# Editing a minibinder against a bacterial DUF402 protein

A tryptophan in a target loop marked this site on a bacterial DUF402 domain-containing protein, along with a cluster of aspartates. The 81-residue minibinder met them through its third helix and the loop before it, while its first helix touched a target helix.

Target: MYKCRVGYDEWKSMIKKHREGTFENSSDFNGYVGLLSIEEVSQKQEWKYKDETITVCDNGYKWLTIMPKDDYYCITVMMDSDYKIQVSYIDMIDSQGIDEDGVPFFFDCYLDLVVYPDGYVKEDDRDELDEALQNGDISKEQYDRALQTAEKLRQTFFRDYDKFIRFVDGRLKFITNTDNMKLPERLERTGSYFHSPFS

Starting binder: MSEERERLERLIEQYREKIKRLSAEYASKYGGPNQWEAIEKDNSNLNIPQPNSPASFQLQKKILRAAARFRELRRQLRALD

Backbone model:
Amino acid sequence: MYKCRVGYDEWKSMIKKHREGTFENSSDFNGYVGLLSIEEVSQKQEWKYKDETITVCDNGYKWLTIMPKDDYYCITVMMDSDYKIQVSYIDMIDSQGIDEDGVPFFFDCYLDLVVYPDGYVKEDDRDELDEALQNGDISKEQYDRALQTAEKLRQTFFRDYDKFIRFVDGRLKFITNTDNMKLPERLERTGSYFHSPFS
Amino acid sequence: MSEERERLERLIEQYREKIKRLSAEYASKYGGPNQWEAIEKDNSNLNIPQPNSPASFQLQKKILRAAARFRELRRQLRALD
């Protein structure tokens, strides 16, 4: 399985960045919280979605990492300079740990969720997860757990997206140690998926 | 002759072809050198281009997953000797 270190050092376009992270151990959350402040980029990164272009990386952008202890996912919340959520990327994971240099890591379990500003949740790499089971890279238990974890997220955070925003806000307040910061906001919904003709 | 040796050899070839295919796609869409030869030769450090967009990151992630599995399968095959 691929070992992923929670550091973002693979992103060459980030010329200047500052990373801070620690473990939260509170009644609200138990796990790793990391904040990447992107100071300077060589080029901005844009994600096409429907008829819109969503910027996910540019000068002043923030990426928040949330990895609950004893759970099987890792969230990267991509935010603008005002901490407004643009896209959230969620890795299904097998296990996590801390390297000798203090940097957290996880073993990637193939399946990913991508959460767009209108609350649409896209599942990525299900074929990768299926192939990994077929080829014996993962067990039936690991396979089922990845699917169960993705379904849990859909039924909790992404059935009630305001719950996800509040969760992100809590981690952001923890890692920034301030109440003065602009809180994460849900972007306005724009698309037929989320509009009833009668609402 | 073992079933395990034949299984490992078949899987190694399957991942070789996958990595070749994905590396060619990456180079075509995002530029940089083709990663296959570096992955085949590397036992400790992969000379992997750093992604510069979400789409290139996702494809690079597929390459890294396949490379990690390819390396592990080759280690297991050597351990049969």

All structures and effects on binding here were computed, so they are a model's plausible guesses rather than measurements.

1. K18G/P51A removed a helix 1 lysine that formed salt bridges with target E128 and E131, and a loop proline that grazed target W11. Relative to the starting design, the variant was predicted to bind far worse. It docked differently, with the backbone of binder A51 hydrogen bonding to target W47. Lost charge pairing and a helix-weakening glycine were both plausible causes.

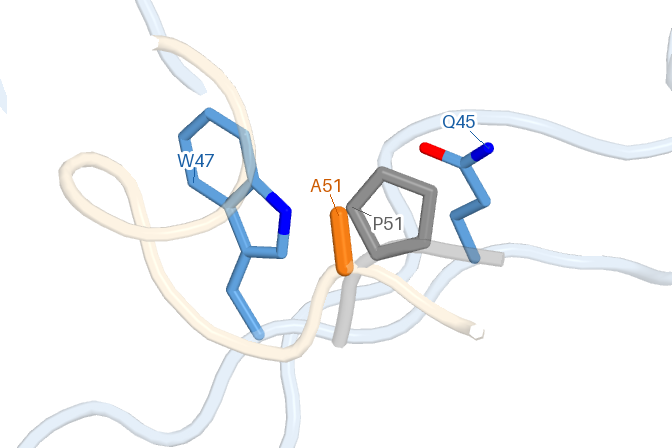
P51A near target Q45 and W47, with the old side chain gray, the new one orange and target residues blue. Dashes in these pictures mark polar contacts in a single prediction; the text follows the consensus of the predictions, so the two can differ.

2. R7F/Y15W/R65Y changed two helix 1 residues that respectively brushed and hydrogen bonded to target N135, and a helix 3 arginine paired with target D108, D112, D125 and E128. Bearing these edits, the binder was predicted to bind with about unchanged strength. In a different pose, both W15 and Y65 lay against target Y2, so new aromatic packing may have offset the lost salt bridges.

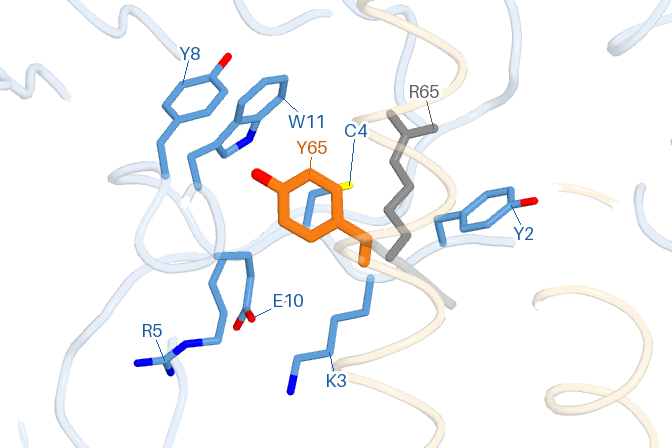
R65Y with target Y2, C4 and E10, the old binder superposed on the new pose.

3. K18L/S53T/P54I replaced the glutamate-paired lysine, a loop serine grazing target Q45, and a helix 3 proline resting on target W47. The modelled complex was less tight than with the working design. Binder I54 still met target W47 and binder T53 remained peripheral, but L18 found no lasting partner, which pointed to the missing lysine.

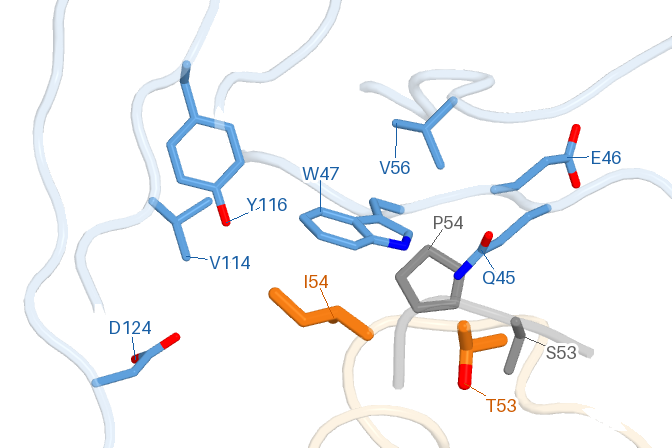
P54I and S53T near target Q45, E46 and W47.

4. S53L/L64F enlarged that serine and a helix 3 leucine lying against target Y2. Relative to the working design, it was expected to bind about the same. Both new side chains reached target W11, but the pose shifted and binder P54 left target W47, apparently trading one packing surface for another.

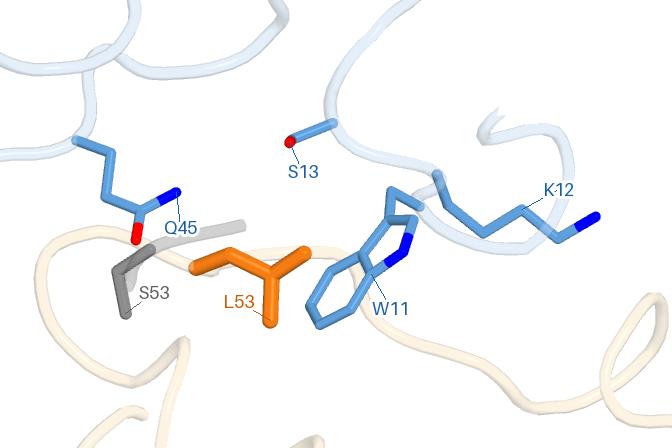
S53L beside target W11, K12, S13 and Q45.

5. S53A/R65M/R69T altered the same serine, the arginine in the aspartate cluster, and a helix 3 arginine that engaged target D137 and the N135 backbone. With these edits, the binder was expected to bind less strongly. It adopted another pose, with M65 against target C4 and T69 unengaged. Removing two positive charges likely loosened its hold on the acidic surface.

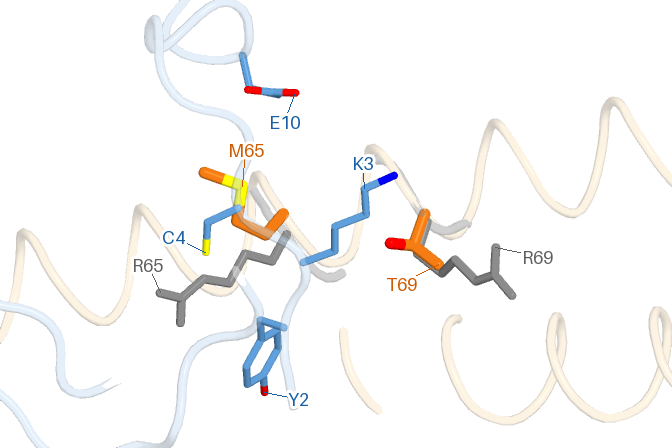
R65M and R69T with target Y2, K3, C4 and E10.

6. K18N/Q50K/N52Q changed the helix 1 lysine and two loop residues: Q50 hydrogen bonded to the backbone of target E10 and W11, and N52 skimmed target S13, Q43 and Q45. The predicted complex was far less tight. Binder N18 had no stable contact, and K50 lay against target E10 and K12 without the backbone bonds. Either loss could have mattered, as could the accompanying shift in pose.

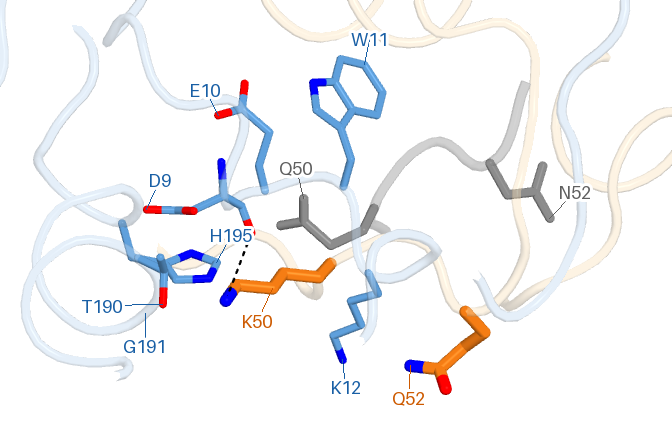
Q50K and N52Q near target E10, W11 and K12.

7. K18M/Q50R again replaced the glutamate-paired lysine and the backbone-binding glutamine. Compared with the working design, it was predicted to bind far worse. Binder R50 formed a salt bridge with target E10, while M18 only brushed target E131. The new ion pair seemed a poor exchange for the polar contacts given up.

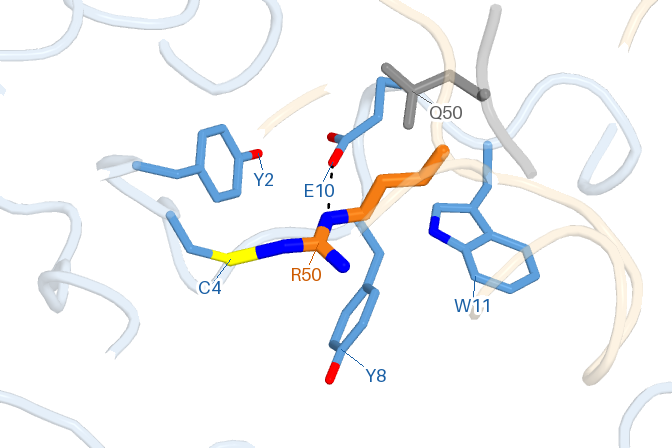
Q50R near target Y8, E10 and W11.

8. Q50N/F57W shortened that glutamine and enlarged a helix 3 phenylalanine lying against target W11. So edited, the binder had about the same computed affinity. Its N50 hydrogen bonded to the backbone of target K12, and its W57 touched target W11 and M78. Both edits conserved the original chemistry, which may explain the tolerance.

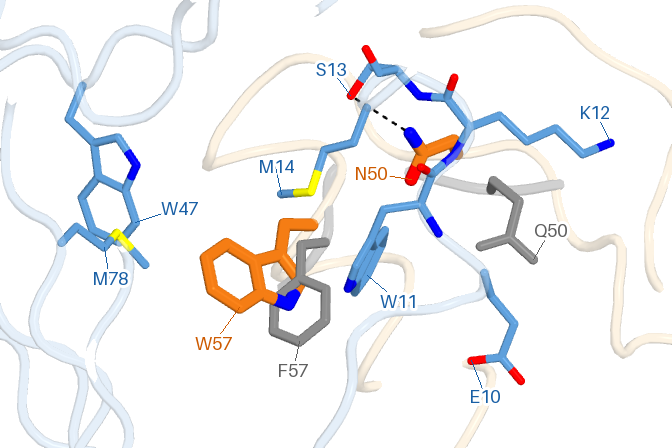
Q50N and F57W with target W11, K12 and M78.

9. Q50S/K62R changed the same glutamine and a helix 3 lysine that paired with target D125 and leaned on E128. The complex was predicted to be tighter, and this became the working design. In a shifted pose, binder S50 hydrogen bonded to the backbone of target K12 and S13, and R62 formed salt bridges with target D125, D127 and E128. A short hydroxyl side chain plausibly suited the exposed backbone, and a broad guanidinium the clustered acids, though neither edit was tested alone.

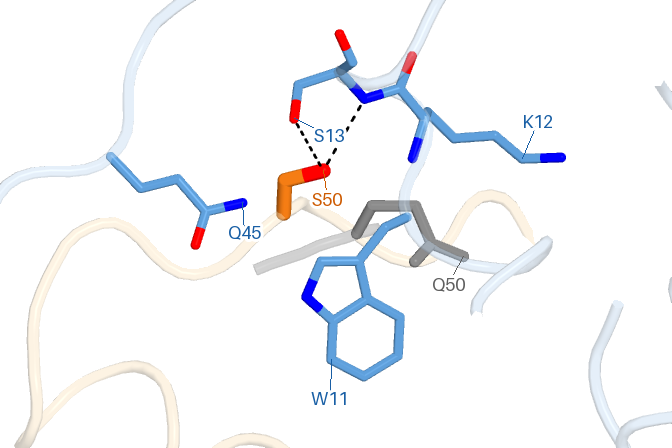
Q50S beside target W11, K12 and S13.

10. N43H/R62N/A67Y replaced that new arginine, along with a loop residue and a helix 3 residue that had no persistent target contacts. Relative to the working design, it was predicted to bind worse. Binder N62 hydrogen bonded to target D125, while binder H43 and Y67 stayed unengaged. Lost charge was a possible cause, although effects of the other edits on the fold could not be excluded.

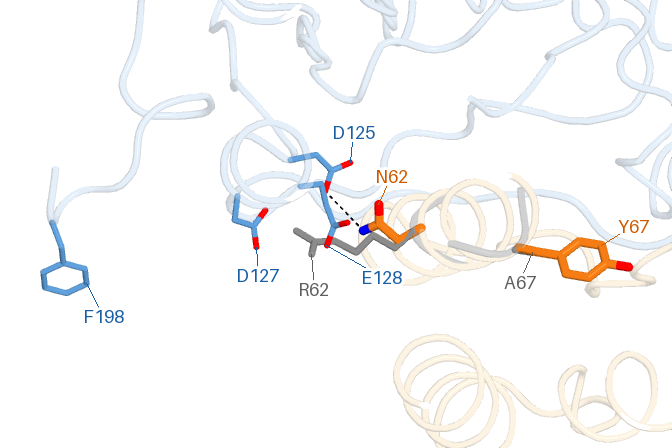
R62N and A67Y with target D125, D127, E128 and F198.

11. N52V/P54S/R69F changed the loop asparagine skimming target Q43, Q45 and E46, the proline on target W47, and the arginine paired with target D137. Bearing these edits, the binder was predicted to bind more strongly, and all three were carried forward. The pose shifted: binder V52 packed against target Q43 and made a main-chain hydrogen bond with E46, while binder S54 stayed on target W47. Binder F69 covered target N135, G136 and D137. Backbone pairing and a flat ring over a glycine-containing loop may both have helped.

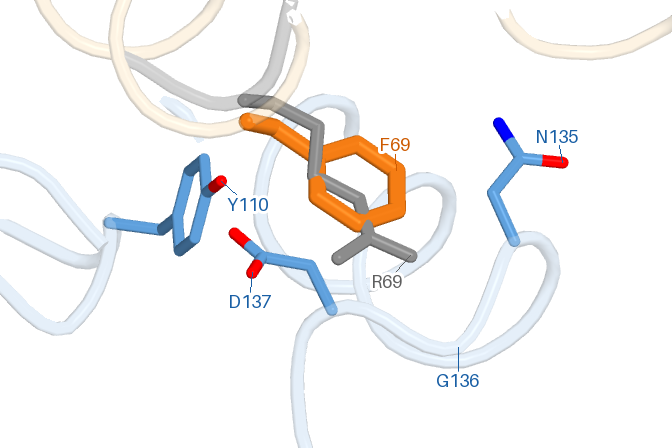
R69F with target Y110, N135, G136 and D137.

12. L11M/K18R/F69L altered a helix 1 leucine on target N135, the lysine between target E128 and E131, and the new phenylalanine. The modelled complex was less tight than with the working design. Binder M11 kept its contact, but R18 paired only with target E131, and L69 reached only target D137. Keeping charge and hydrophobicity apparently did not make up for changing shape.

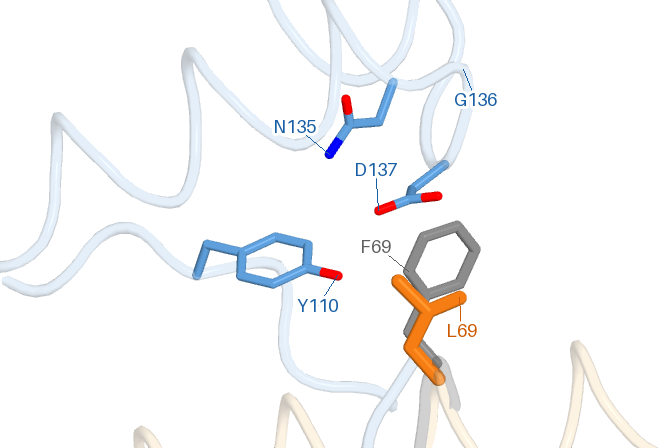
F69L with target Y110, N135, G136 and D137.

13. N47S/R65Y/F69W replaced a loop asparagine grazing target K12, the arginine bridging target D108, D112 and D125, and the ring over target G136. Against the working design, it was expected to bind far worse. The binder docked differently, with Y65 at target C4, E10 and W11, and W69 at target K3 and F194. Variants 2 and 5 also changed pose on losing R65, suggesting that it set the orientation, with a cost that depended on the other residues present.

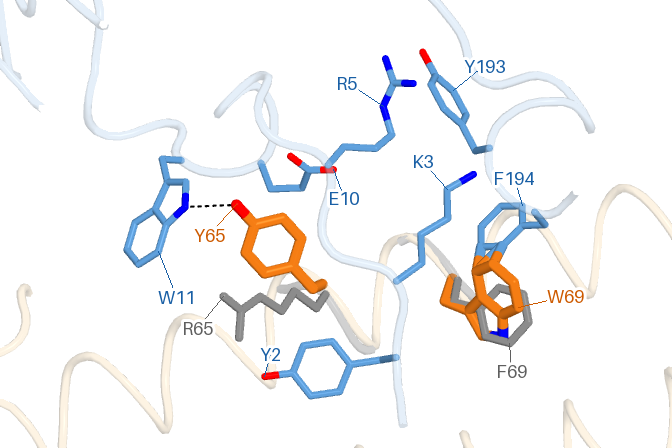
R65Y and F69W with target K3, E10, W11 and F194.

14. K61R/R62I changed a helix 3 lysine that lay against target Y89 and paired with D91 and D108, and the arginine spanning target D125, D127 and E128. The binder's predicted affinity was about unchanged, and the edits were not kept. Its R61 preserved both salt bridges, and I62 packed against target E128. Charge at position 62 thus seemed dispensable here, perhaps because packing or the neighbouring arginine compensated.

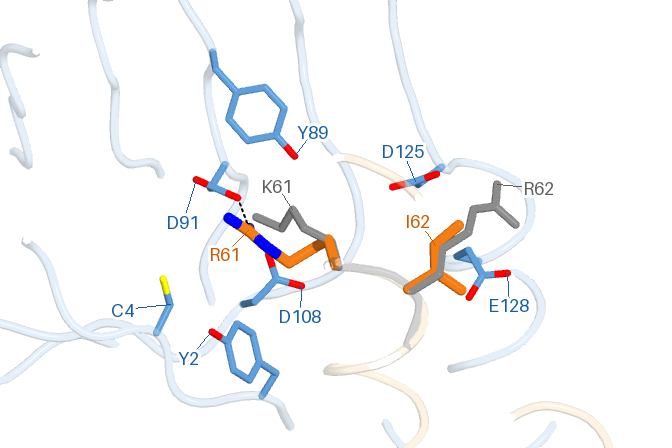
K61R and R62I with target Y89, D91, D108, D125 and E128.

15. Q14H/S53V/F69L replaced a helix 1 glutamine brushing target E131 and N135, the serine skimming target Q45 to W47, and the ring over target G136. The computed complex was far less tight. Binder H14 gained a hydrogen bond to target E131 as binder Y15 lost its own, V53 stayed peripheral, and L69 again touched only target D137. Losing the ring probably contributed, but the contacts did not clearly explain why the drop exceeded that of variant 12.

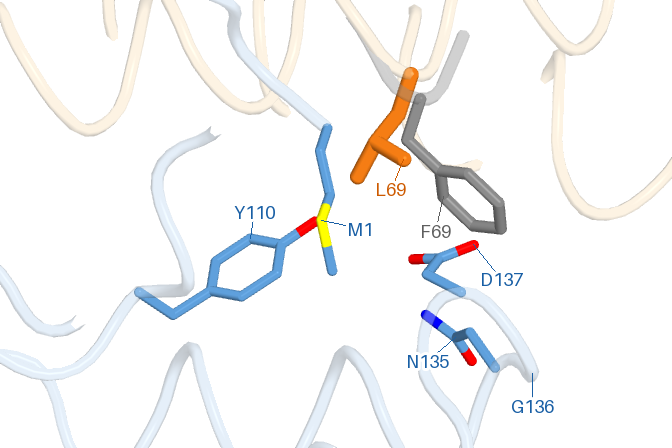
F69L with target M1, N135, G136 and D137.

16. P51I/S54Y changed the loop proline, which now touched target W11 and Q45, and the serine on target W47. Relative to the working design, it was predicted to bind about the same, and it was not adopted. Binder I51 kept both neighbours, and Y54 extended to target V114 and hydrogen bonded to D124. However, binder S50 lost its hydrogen bonds to target K12 and S13, possibly cancelling the gain.

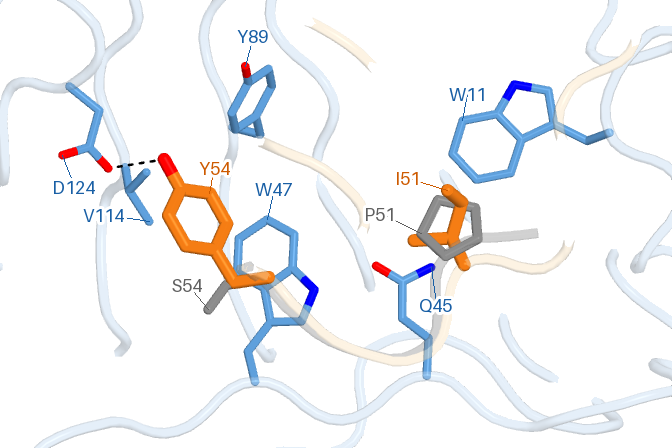
S54Y and P51I with target W11, Q45, W47, V114 and D124.

The best design was variant 11, which carried Q50S/N52V/P54S/K62R/R69F and was predicted to bind far better than the start.

Final binder: MSEERERLERLIEQYREKIKRLSAEYASKYGGPNQWEAIEKDNSNLNIPSPVSSASFQLQKRILRAAAFFRELRRQLRALD

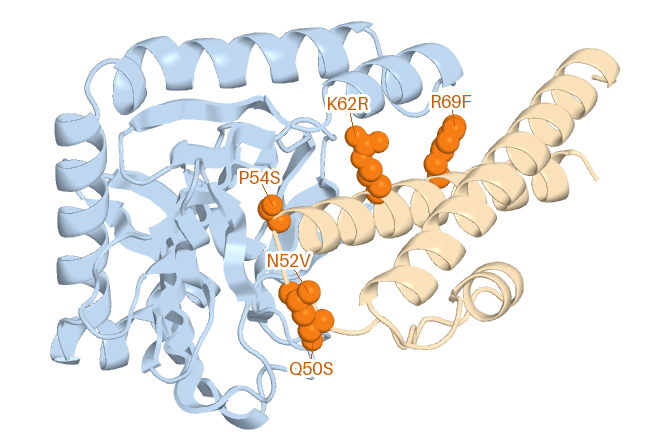
The whole final complex, with the target pale blue, the binder pale orange and side chains that differ from the start as orange spheres.

The predictions favored a positively charged face on binder helix 3, with R65 among target D108, D112 and D125, and lysine or arginine at position 61 against target D91 and D108. Arginine suited position 62, although isoleucine was tolerated alongside K61R. On helix 1 they favored K18 between target E128 and E131: every variant replacing it fared worse, though each carried other edits too.

Around those charges, they favored nonpolar packing: an aromatic residue at binder position 57 against target W11, a hydrophobic one at 64 against target Y2, and phenylalanine at 69 over target N135 to D137. The binder loop did best when it engaged the target's backbone, with serine at 50 and valine at 52, accompanied by serine at 54 on target W47. Extra bulk at 54, 57 or 64 brought no evident gain. The predictions argued against long basic side chains at 50, leucine at 69, and giving up K18 or R65.